Varying an antibody against a Piwi domain-containing protein

The target sequence comes from a Piwi domain-containing protein of Rhizophagus: MALLQVDPRQLLYSQCCVKPSFKDGKTVEDTITGLVNGTLSPENIPIMRVCILPDGTMHSLDNRRLYAFKEAINRGGTFKTVTVERSSNLNSLKWKMNNSSSENWSQVVVKFNCRPYRN

The starting binder is an antibody Fv with two chains, VH and VL: VH: QVQLVQSGAEVKKPGASVKVSCKGSGYLFSVFEVHWVRQAPGQRLEWIGEIFPIALDIKYNQKFKGRVTLTVDISASTAYMELSSLRSEDTAVYYCARLKYPGRLSAFDIWGQGTLVTVSS VL: DVVMTQSPLSLPVTPGEPASISCRSSQSLVDSDGNTALNWYLQKPGQSPQLLIYGASNRFSGVPDRFSGSGSGTDFTLKISRVEAEDVGVYYCMQTLQPPYTFGQGTKVEIK

Modelled complex:
């Protein structure tokens, strides 16, 4: 078990865009709002998975959650760190990065039509 | 234009080594696996191994028993395959190929032009 | 290793007529997500292989609709509804379920 406490602002994405909603229909914006005003604790969000690369950088496999954490901190949320799980699942990382149009892993664009792959 | 360009043909003696280069252009080189495949004369294609550049994640076909080494130079957008202890049966065209994940499926969507390696005594 | 077996190995065809190529794997190619890890490639004379079909039945971008793939499990078929002169070459099936990734023997399609 490889749990870590990390500052979300030090984490990188694995995709260039994210959808505005989670699979369960809750919006990313509602999650941000709850984290900012304290009605939602980071501990009540499913644990975010990260891959650590040879250069020491950490990339999230759960990009909507990372976006929500970063935005909540930027908007005045009071938490500083979150618990993450180190993952060796490089297949998920490969699939996500394969669909990126950018090597700038520090940011994402929120889009309804965030396509994971184009031929 | 997305392409893979390989180094030129090589003639080697048994016991020597060969290093084939594969330069990618027109895409984000570091985030696509590079695979190596060879084709001996009149034979089927044979998978040699793969490297995922950004993570330096490497897998080899065990048939080559430590004779193959895959490396990358990300700043040069170039993958390398070195095959040592060459034998006459290693005479083949060696291809690099980019792996792409259409809808979580995997496929080689772009291939290099091939590099003929001839091993003769 | 997963063994891939193609038939026929040689397929002379008349232009305008259909062609069918069979590929059989020694084990199921269905992965844990329910996807089928089977691709088809064409190697035209003097060229590198090119992708035709991925996931058993998905036509790659730019591939003419006269090409179609079908099958699941261990039995797969590539069909060309009307063969054209540019379709000559060697067709390979390939499994991508697990390393070492393996190819069929190839099927040589040529105009008779």
């Amino acid at each position: 078990m490889a749990l870590l406490q990390v500052d979300p602002r030090q984490l990188l994405y694995s995709q260039c865009c994210v959808k505005p909603s989670f699979k369960d229909g809750k919006t990313v914006e509602d999650t941000i709002t709850g984290l900012v005003n304290g009605t939602l604790s980071p501990e009540n969000i499913p644990i975010m998975r990260v891959c650590i690369l040879p250069d020491g950088t950490m990339h999230s496999l759960d990009n909507r959650r990372l976006y929500a954490f970063k935005e909540a901190i930027n908007r005045g949320g009071t938490f500083k760190t979150v618990t993450v799980e180190r993952s060796s699942n490089l297949n998920s990382l490969k699939w996500k990065m394969n669909n990126s149009s950018s090597e700038n892993w520090s940011q994402v664009v929120v889009k309804f039509n965030c396509r994971p792959y184009r031929n | 234009q997305v392409q893979l360009v390989q180094s030129g043909a090589e003639v080697k003696k048994p016991g020597a080594s060969v290093k084939v280069s594969c330069k990618g252009s027109g895409y984000l080189f570091s985030v696509f696996e590079v695979h190596w495949v060879r084709q001996a004369p009149g034979q089927r294609l044979e998978w040699i191994g793969e490297i995922f550049p950004i993570a330096l994640d490497i897998k080899y076909n065990q048939k080559f028993k430590g004779r193959v080494t895959l490396t990358v130079d990300i700043s040069a957008s170039t993958a390398y395959m070195e095959l040592s202890s060459l034998r006459s049966e290693d005479t083949a065209v060696y291809y690099c190929a980019r792996l792409k994940y259409p809808g979580r499926l995997s496929a080689f969507d772009i291939w290099g032009q091939g590099t003929l390696v001839t091993v003769s005594s | 290793d997963v063994v891939m077996t193609q038939s026929p190995l040689s397929l002379p065809v008349t232009p305008g007529e259909p062609a069918s190529i069979s590929c059989r794997s020694s084990q199921s190619l269905v992965d844990s997500d329910g996807n089928t890890a089977l691709n088809w490639y064409l190697q035209k004379p003097g060229q590198s292989p090119q992708l035709l079909i991925y996931g058993a039945s998905n036509r790659f971008s730019g591939v003419p609709d006269r090409f179609s793939g079908s099958g699941s499990g261990t039995d797969f078929t590539l069909k060309i509804s009307r063969v054209e002169a540019e379709d000559v070459g060697v067709y390979y099936c390939m499994q991508t379920l697990q390393p070492p990734y393996t190819f069929g023997q190839g099927t040589k399609v040529e105009i008779k």

The site is a helical stretch of the target that presents L90, K94, W95, M97 and N98, followed by a loop carrying S101, S102, E103 and W105. Target L53 and P54 flank it, and the target's tail, Y117 to N119, lies nearby. The starting contacts come from the three binding loops of VH. CDR-H1 reaches from the helix to the following loop, CDR-H2 covers L53, P54 and L90, and CDR-H3 rests against W95 and N98. The positive charge of K94 forms salt bridges with VH E33, VH E50 and VH D57.

Antibody residues carry their chain name throughout, and residues without one belong to the target. Numbering runs sequentially along each chain. Each round makes one change to the incumbent, the best design so far. The structures and binding effects are all computed rather than measured, so they may be mistaken.

Is VH F52→Q worth synthesizing if the goal is tighter binding? No, it is predicted to bind far worse than the starting design. The phenylalanine in CDR-H2 lies against K94, and with glutamine there the antibody cannot be placed on the target with confidence. Lysine has a long hydrocarbon stem below its charge, and a flat ring probably covers that stem better than a polar amide can.

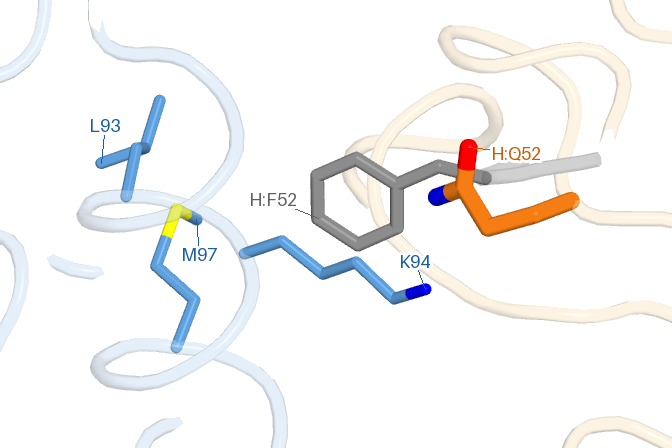
VH F52→Q beside target L93, K94 and M97, with the old side chain in gray, the new one in orange and target residues in blue. The close-ups each come from a single predicted structure, whose polar contacts are dashed; only those that persist from model to model count as bonds in the text.

Does VH L28→F weaken the interaction? No, the modelled interaction tightens. Leucine at this CDR-H1 position rests on S101, S102 and E103. Phenylalanine keeps those contacts and also reaches Y117, which suggests that the larger ring spans the space between the target's loop and its tail. This variant becomes the incumbent.

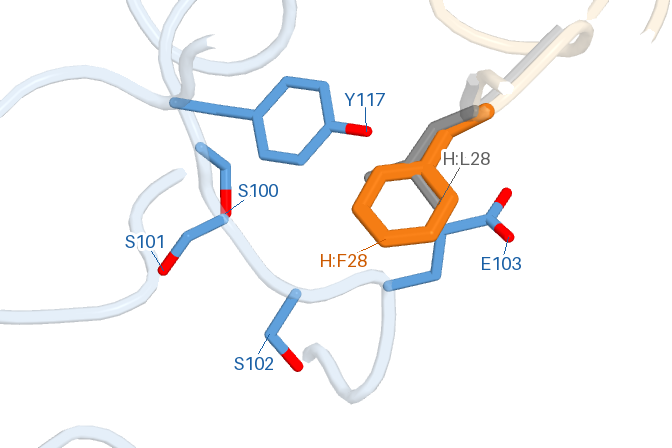
VH L28→F with target S101, S102, E103 and Y117.

Is VH D57→E neutral as far as binding goes? Yes, it is predicted to be about neutral. Aspartate in this part of CDR-H2 touches L90 and forms a salt bridge with K94, and glutamate does both as well. The site seems to have room for the longer acid without rewarding it, so the incumbent keeps aspartate.

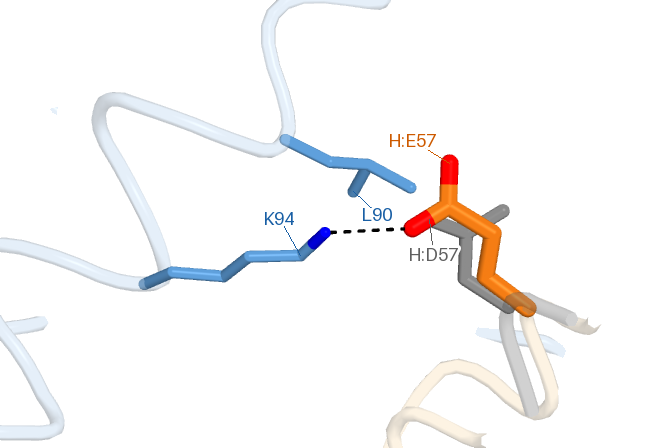
VH D57→E with target L90 and K94.

Is VH D57→R likely to hurt the interaction? Yes, the expected damage is large. Where aspartate pairs with K94, arginine leaves the complex without a reliable modelled arrangement. The likely cause is charge reversal, which takes a partner away from K94 and adds a positive group where VH K59 already sits close by.

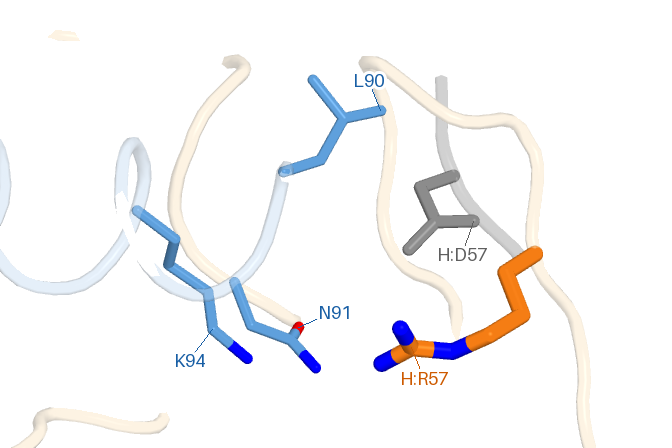
VH D57→R with target L90, N91 and K94.

Would VH F52→D be worth making for a tighter binder? No, its predicted binding is far worse. The ring that lies on K94 is gone, and no dependable structure emerges to show what replaces it. Another acid near a lysine may sound attractive, but K94 already has acidic partners, and this position appears to need nonpolar surface.

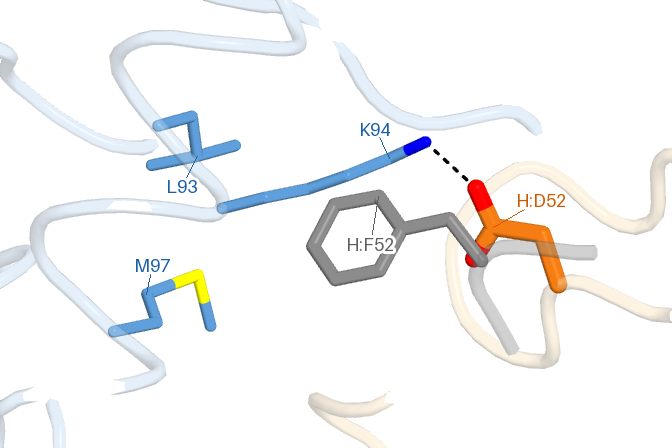
VH F52→D with target L93, K94 and M97.

Does VH Y27→D loosen the antibody's hold? Yes, the computed interaction weakens. The tyrosine has no consistent contact with the target, and aspartate only grazes E103. Further along CDR-H1, however, VH F32 loses its packing against N98. The tyrosine may help shape the loop, which would let it matter without being part of the interface.

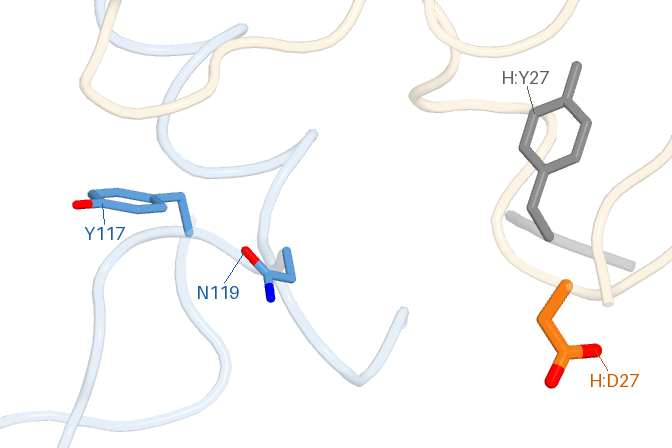
VH Y27→D with target Y117 and N119.

Is VH K100→D a neutral change? No, it is predicted to be detrimental. This CDR-H3 lysine only brushes N98, Y117 and R118. Aspartate makes a salt bridge with R118, and VH V31 gains contact with N98, but the backbone of VH Y101 loses its hydrogen bond to N98. The new charge pair apparently fails to pay for the disturbance around that asparagine.

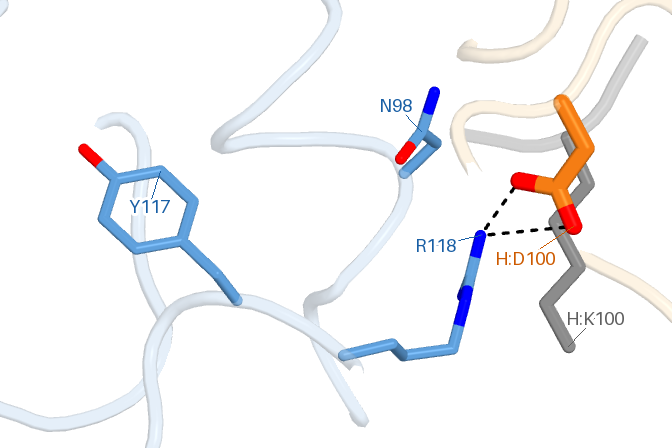
VH K100→D with target N98, Y117 and R118.

Should we expect VH K100→S to hurt binding? Yes, and by a wide margin in the prediction. Serine keeps only faint contact with N98 and R118. The backbone hydrogen bond from VH Y101 to N98 again disappears, although one forms from VH V31. Both replacements suggest that lysine helps position CDR-H3, and serine may fare worse because it has no salt bridge to offer in return.

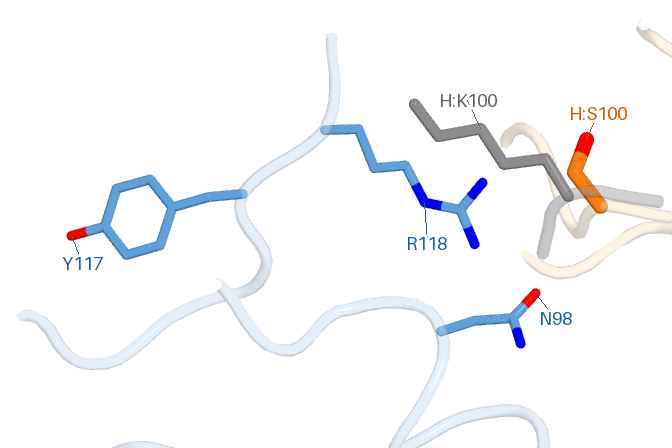
VH K100→S with target N98, Y117 and R118.

Is the VH V31→A variant worth synthesizing? No, it is expected to bind worse. Valine in CDR-H1 nestles against both M97 and W105, whereas alanine reaches only M97. Trimming the branched side chain probably leaves this hydrophobic patch less well covered.

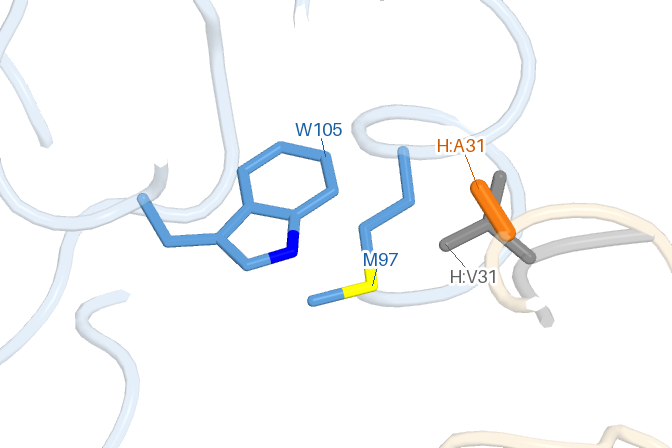
VH V31→A with target M97 and W105.

Does VH Y101→H weaken the interaction? No, predicted binding is essentially unaffected. The CDR-H3 tyrosine lies across K94, W95 and N98, while the smaller histidine only skims them. A new backbone hydrogen bond from VH V31 to N98 may offset the lost packing. With nothing gained overall, tyrosine stays.

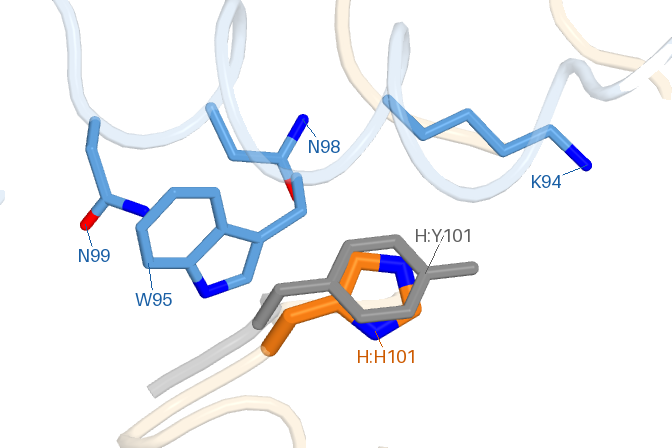
VH Y101→H with target K94, W95, N98 and N99.

Is VH D57→G neutral for binding? No, the prediction is that it does harm. Glycine gives up the salt bridge to K94 and most of the contact with L90. VH Y101 also loses its packing and hydrogen bond with N98. VH V31 gains a backbone hydrogen bond to N98 and VH K59 no longer crowds K94, but that seems too little to compensate. The variants at this position fit a simple reading: either acid serves, no charge is worse, and a positive charge is worst.

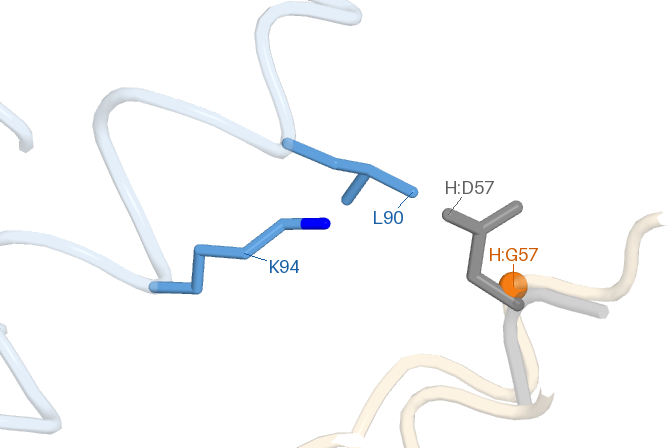
VH D57→G with target L90 and K94.

Is VH F108→L likely to hurt the interaction? No, it is actually predicted to help. Neither side chain makes lasting contact with the target from this position at the base of CDR-H3, so direct contacts do not explain the gain. An effect on how the loop sits, or on how VH meets VL, is possible. The new incumbent carries this change together with VH L28→F.

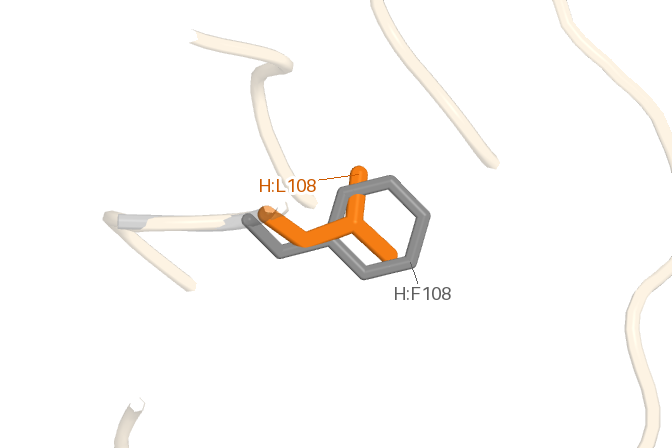
VH F108→L, with no target residue close enough to be drawn.

For tighter binding, is VH Y101→R worth making? Probably not, since computed binding looks unchanged. In the current incumbent, tyrosine contacts K94, W95 and N98, and its backbone hydrogen bonds to N98 and N99. Arginine retains only the packing with K94 and W95, and brings a like charge near K94. A backbone hydrogen bond to N98 is lost at VH L99 and gained at VH V31. These contacts do not readily explain the tie, and the incumbent stands.

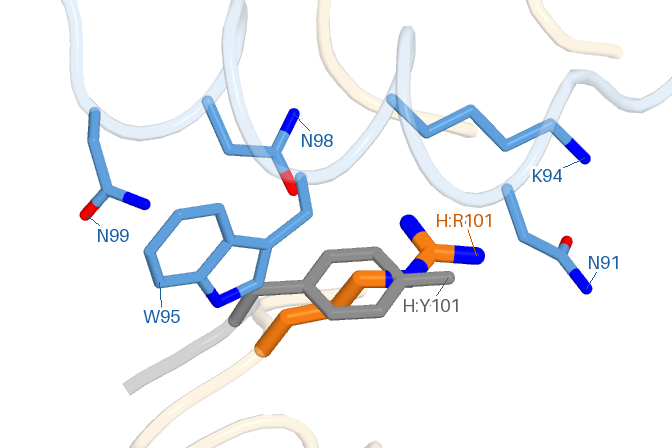
VH Y101→R with target K94, W95, N98 and N99.

Does VH F28→T weaken binding? Yes, the modelled interaction is weaker. Threonine holds on to E103 but lets go of S101, S102 and Y117. Both leucine and threonine now rank below phenylalanine here, consistent with a broad side chain being useful along this target loop.

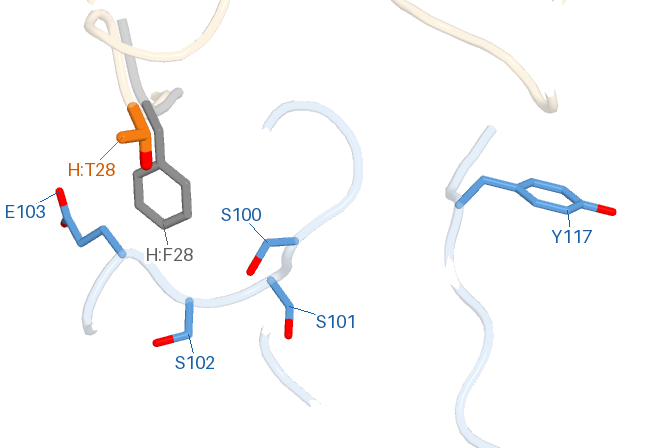
VH F28→T with target S101, S102, E103 and Y117.

Is VH F52→D neutral when made in the incumbent that carries VH L108? No, it is again predicted to be severely detrimental. Removing the ring from K94 once more leaves no trustworthy placement of the antibody. Whatever the change in CDR-H3 contributes, it does not appear to make this phenylalanine dispensable.

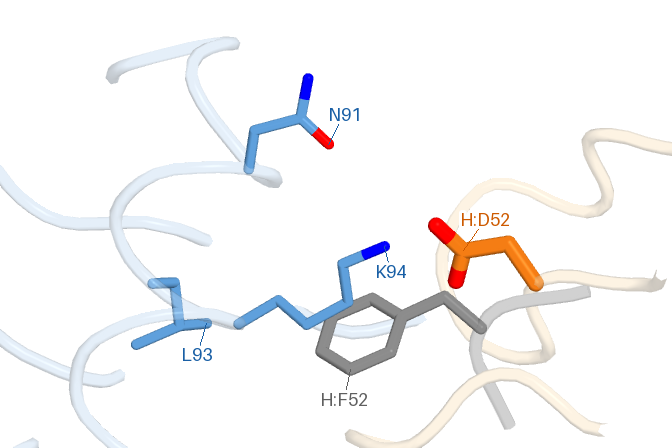
VH F52→D with target N91, L93 and K94.

Would VH A55→L be likely to hurt? Yes, predicted binding falls sharply. Alanine in CDR-H2 sits against L90, while leucine meets L53, L93 and K94 instead. Its neighbors shift too: VH I54 loses L53, and VH E33 stops packing against K94 as VH D57 starts to. Further away, VH V31 gains a backbone hydrogen bond to N98 and VH L99 loses one. The extra bulk probably pushes a close-fitting interface out of position.

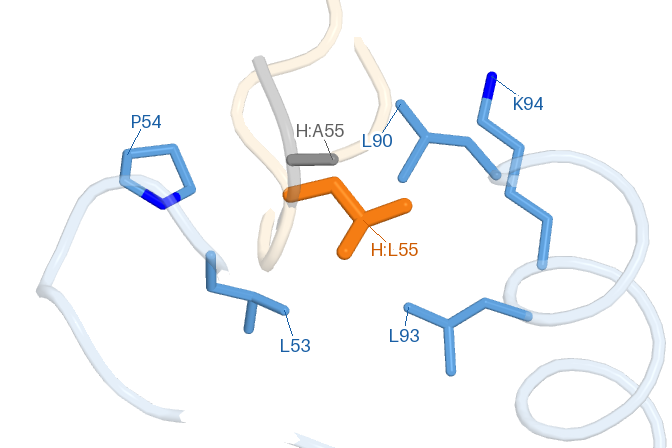
VH A55→L with target L53, L90, L93 and K94.

Is VH F32→I worth synthesizing for tighter binding? Yes, likely so, as it is predicted to bind better than the incumbent. Isoleucine in CDR-H1 rests against N98 just as phenylalanine does. The difference appears at VH K100, which now packs against N98 and hydrogen bonds to both its side chain and its backbone. The smaller residue plausibly makes room for that lysine to settle in, and the change is kept.

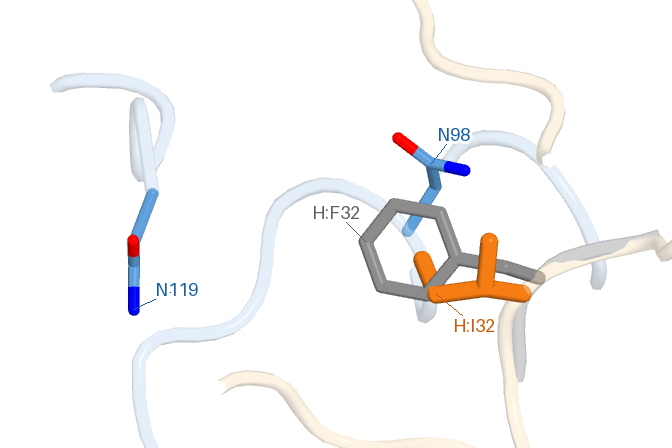
VH F32→I with target N98 and N119.

The best design of the series combines VH L28→F, VH F32→I and VH F108→L, with VL unchanged: VH: QVQLVQSGAEVKKPGASVKVSCKGSGYFFSVIEVHWVRQAPGQRLEWIGEIFPIALDIKYNQKFKGRVTLTVDISASTAYMELSSLRSEDTAVYYCARLKYPGRLSALDIWGQGTLVTVSS VL: DVVMTQSPLSLPVTPGEPASISCRSSQSLVDSDGNTALNWYLQKPGQSPQLLIYGASNRFSGVPDRFSGSGSGTDFTLKISRVEAEDVGVYYCMQTLQPPYTFGQGTKVEIK

Its predicted binding is far better than that of the start, and its interface is modelled with confidence. In this structure the target's N119 is held by VH V2, VH G26 and VH K100, and VH S30 hydrogen bonds to E103. Some earlier contacts no longer appear, including VH F28 with Y117, VH V31 with W105 and VH E50 with K94, so explanations that lean on them deserve caution.

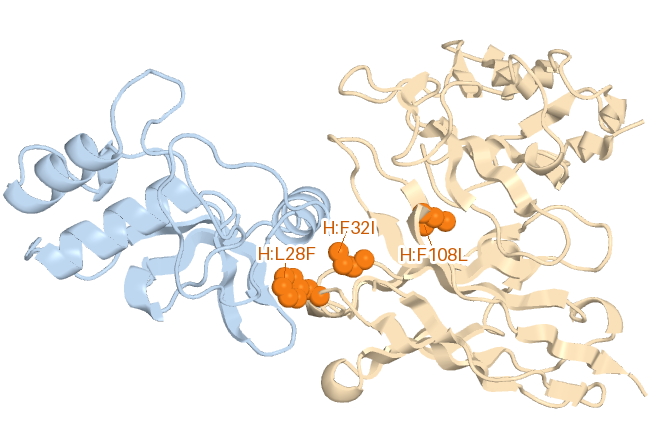
The whole final complex, with the target in pale blue, the binder in pale orange and the side chains that differ from the start as orange spheres.

The predictions favor a binder built around target K94 and N98. For K94, that means acids at VH 33 and VH 57, with either aspartate or glutamate at the latter, and phenylalanine at VH 52 to lie against the lysine. For N98, it means hydrogen bonds from CDR-H3, lysine at VH 100 and isoleucine in preference to phenylalanine at VH 32. Around this core they favor an aromatic ring at VH 28, valine over alanine at VH 31 and a small side chain at VH 55. VH 101 is more forgiving, with histidine and arginine each doing about as well as tyrosine. Tyrosine at VH 27 and leucine at VH 108 are preferred even without steady target contact.

The changes to avoid most, by these predictions, are a polar or acidic replacement for the ring at VH 52, a positive charge at VH 57, extra bulk at VH 55 and shortening the lysine at VH 100 to serine. A new contact is a poor guide on its own, because several variants gain one and still rank lower while losing others around K94 or N98.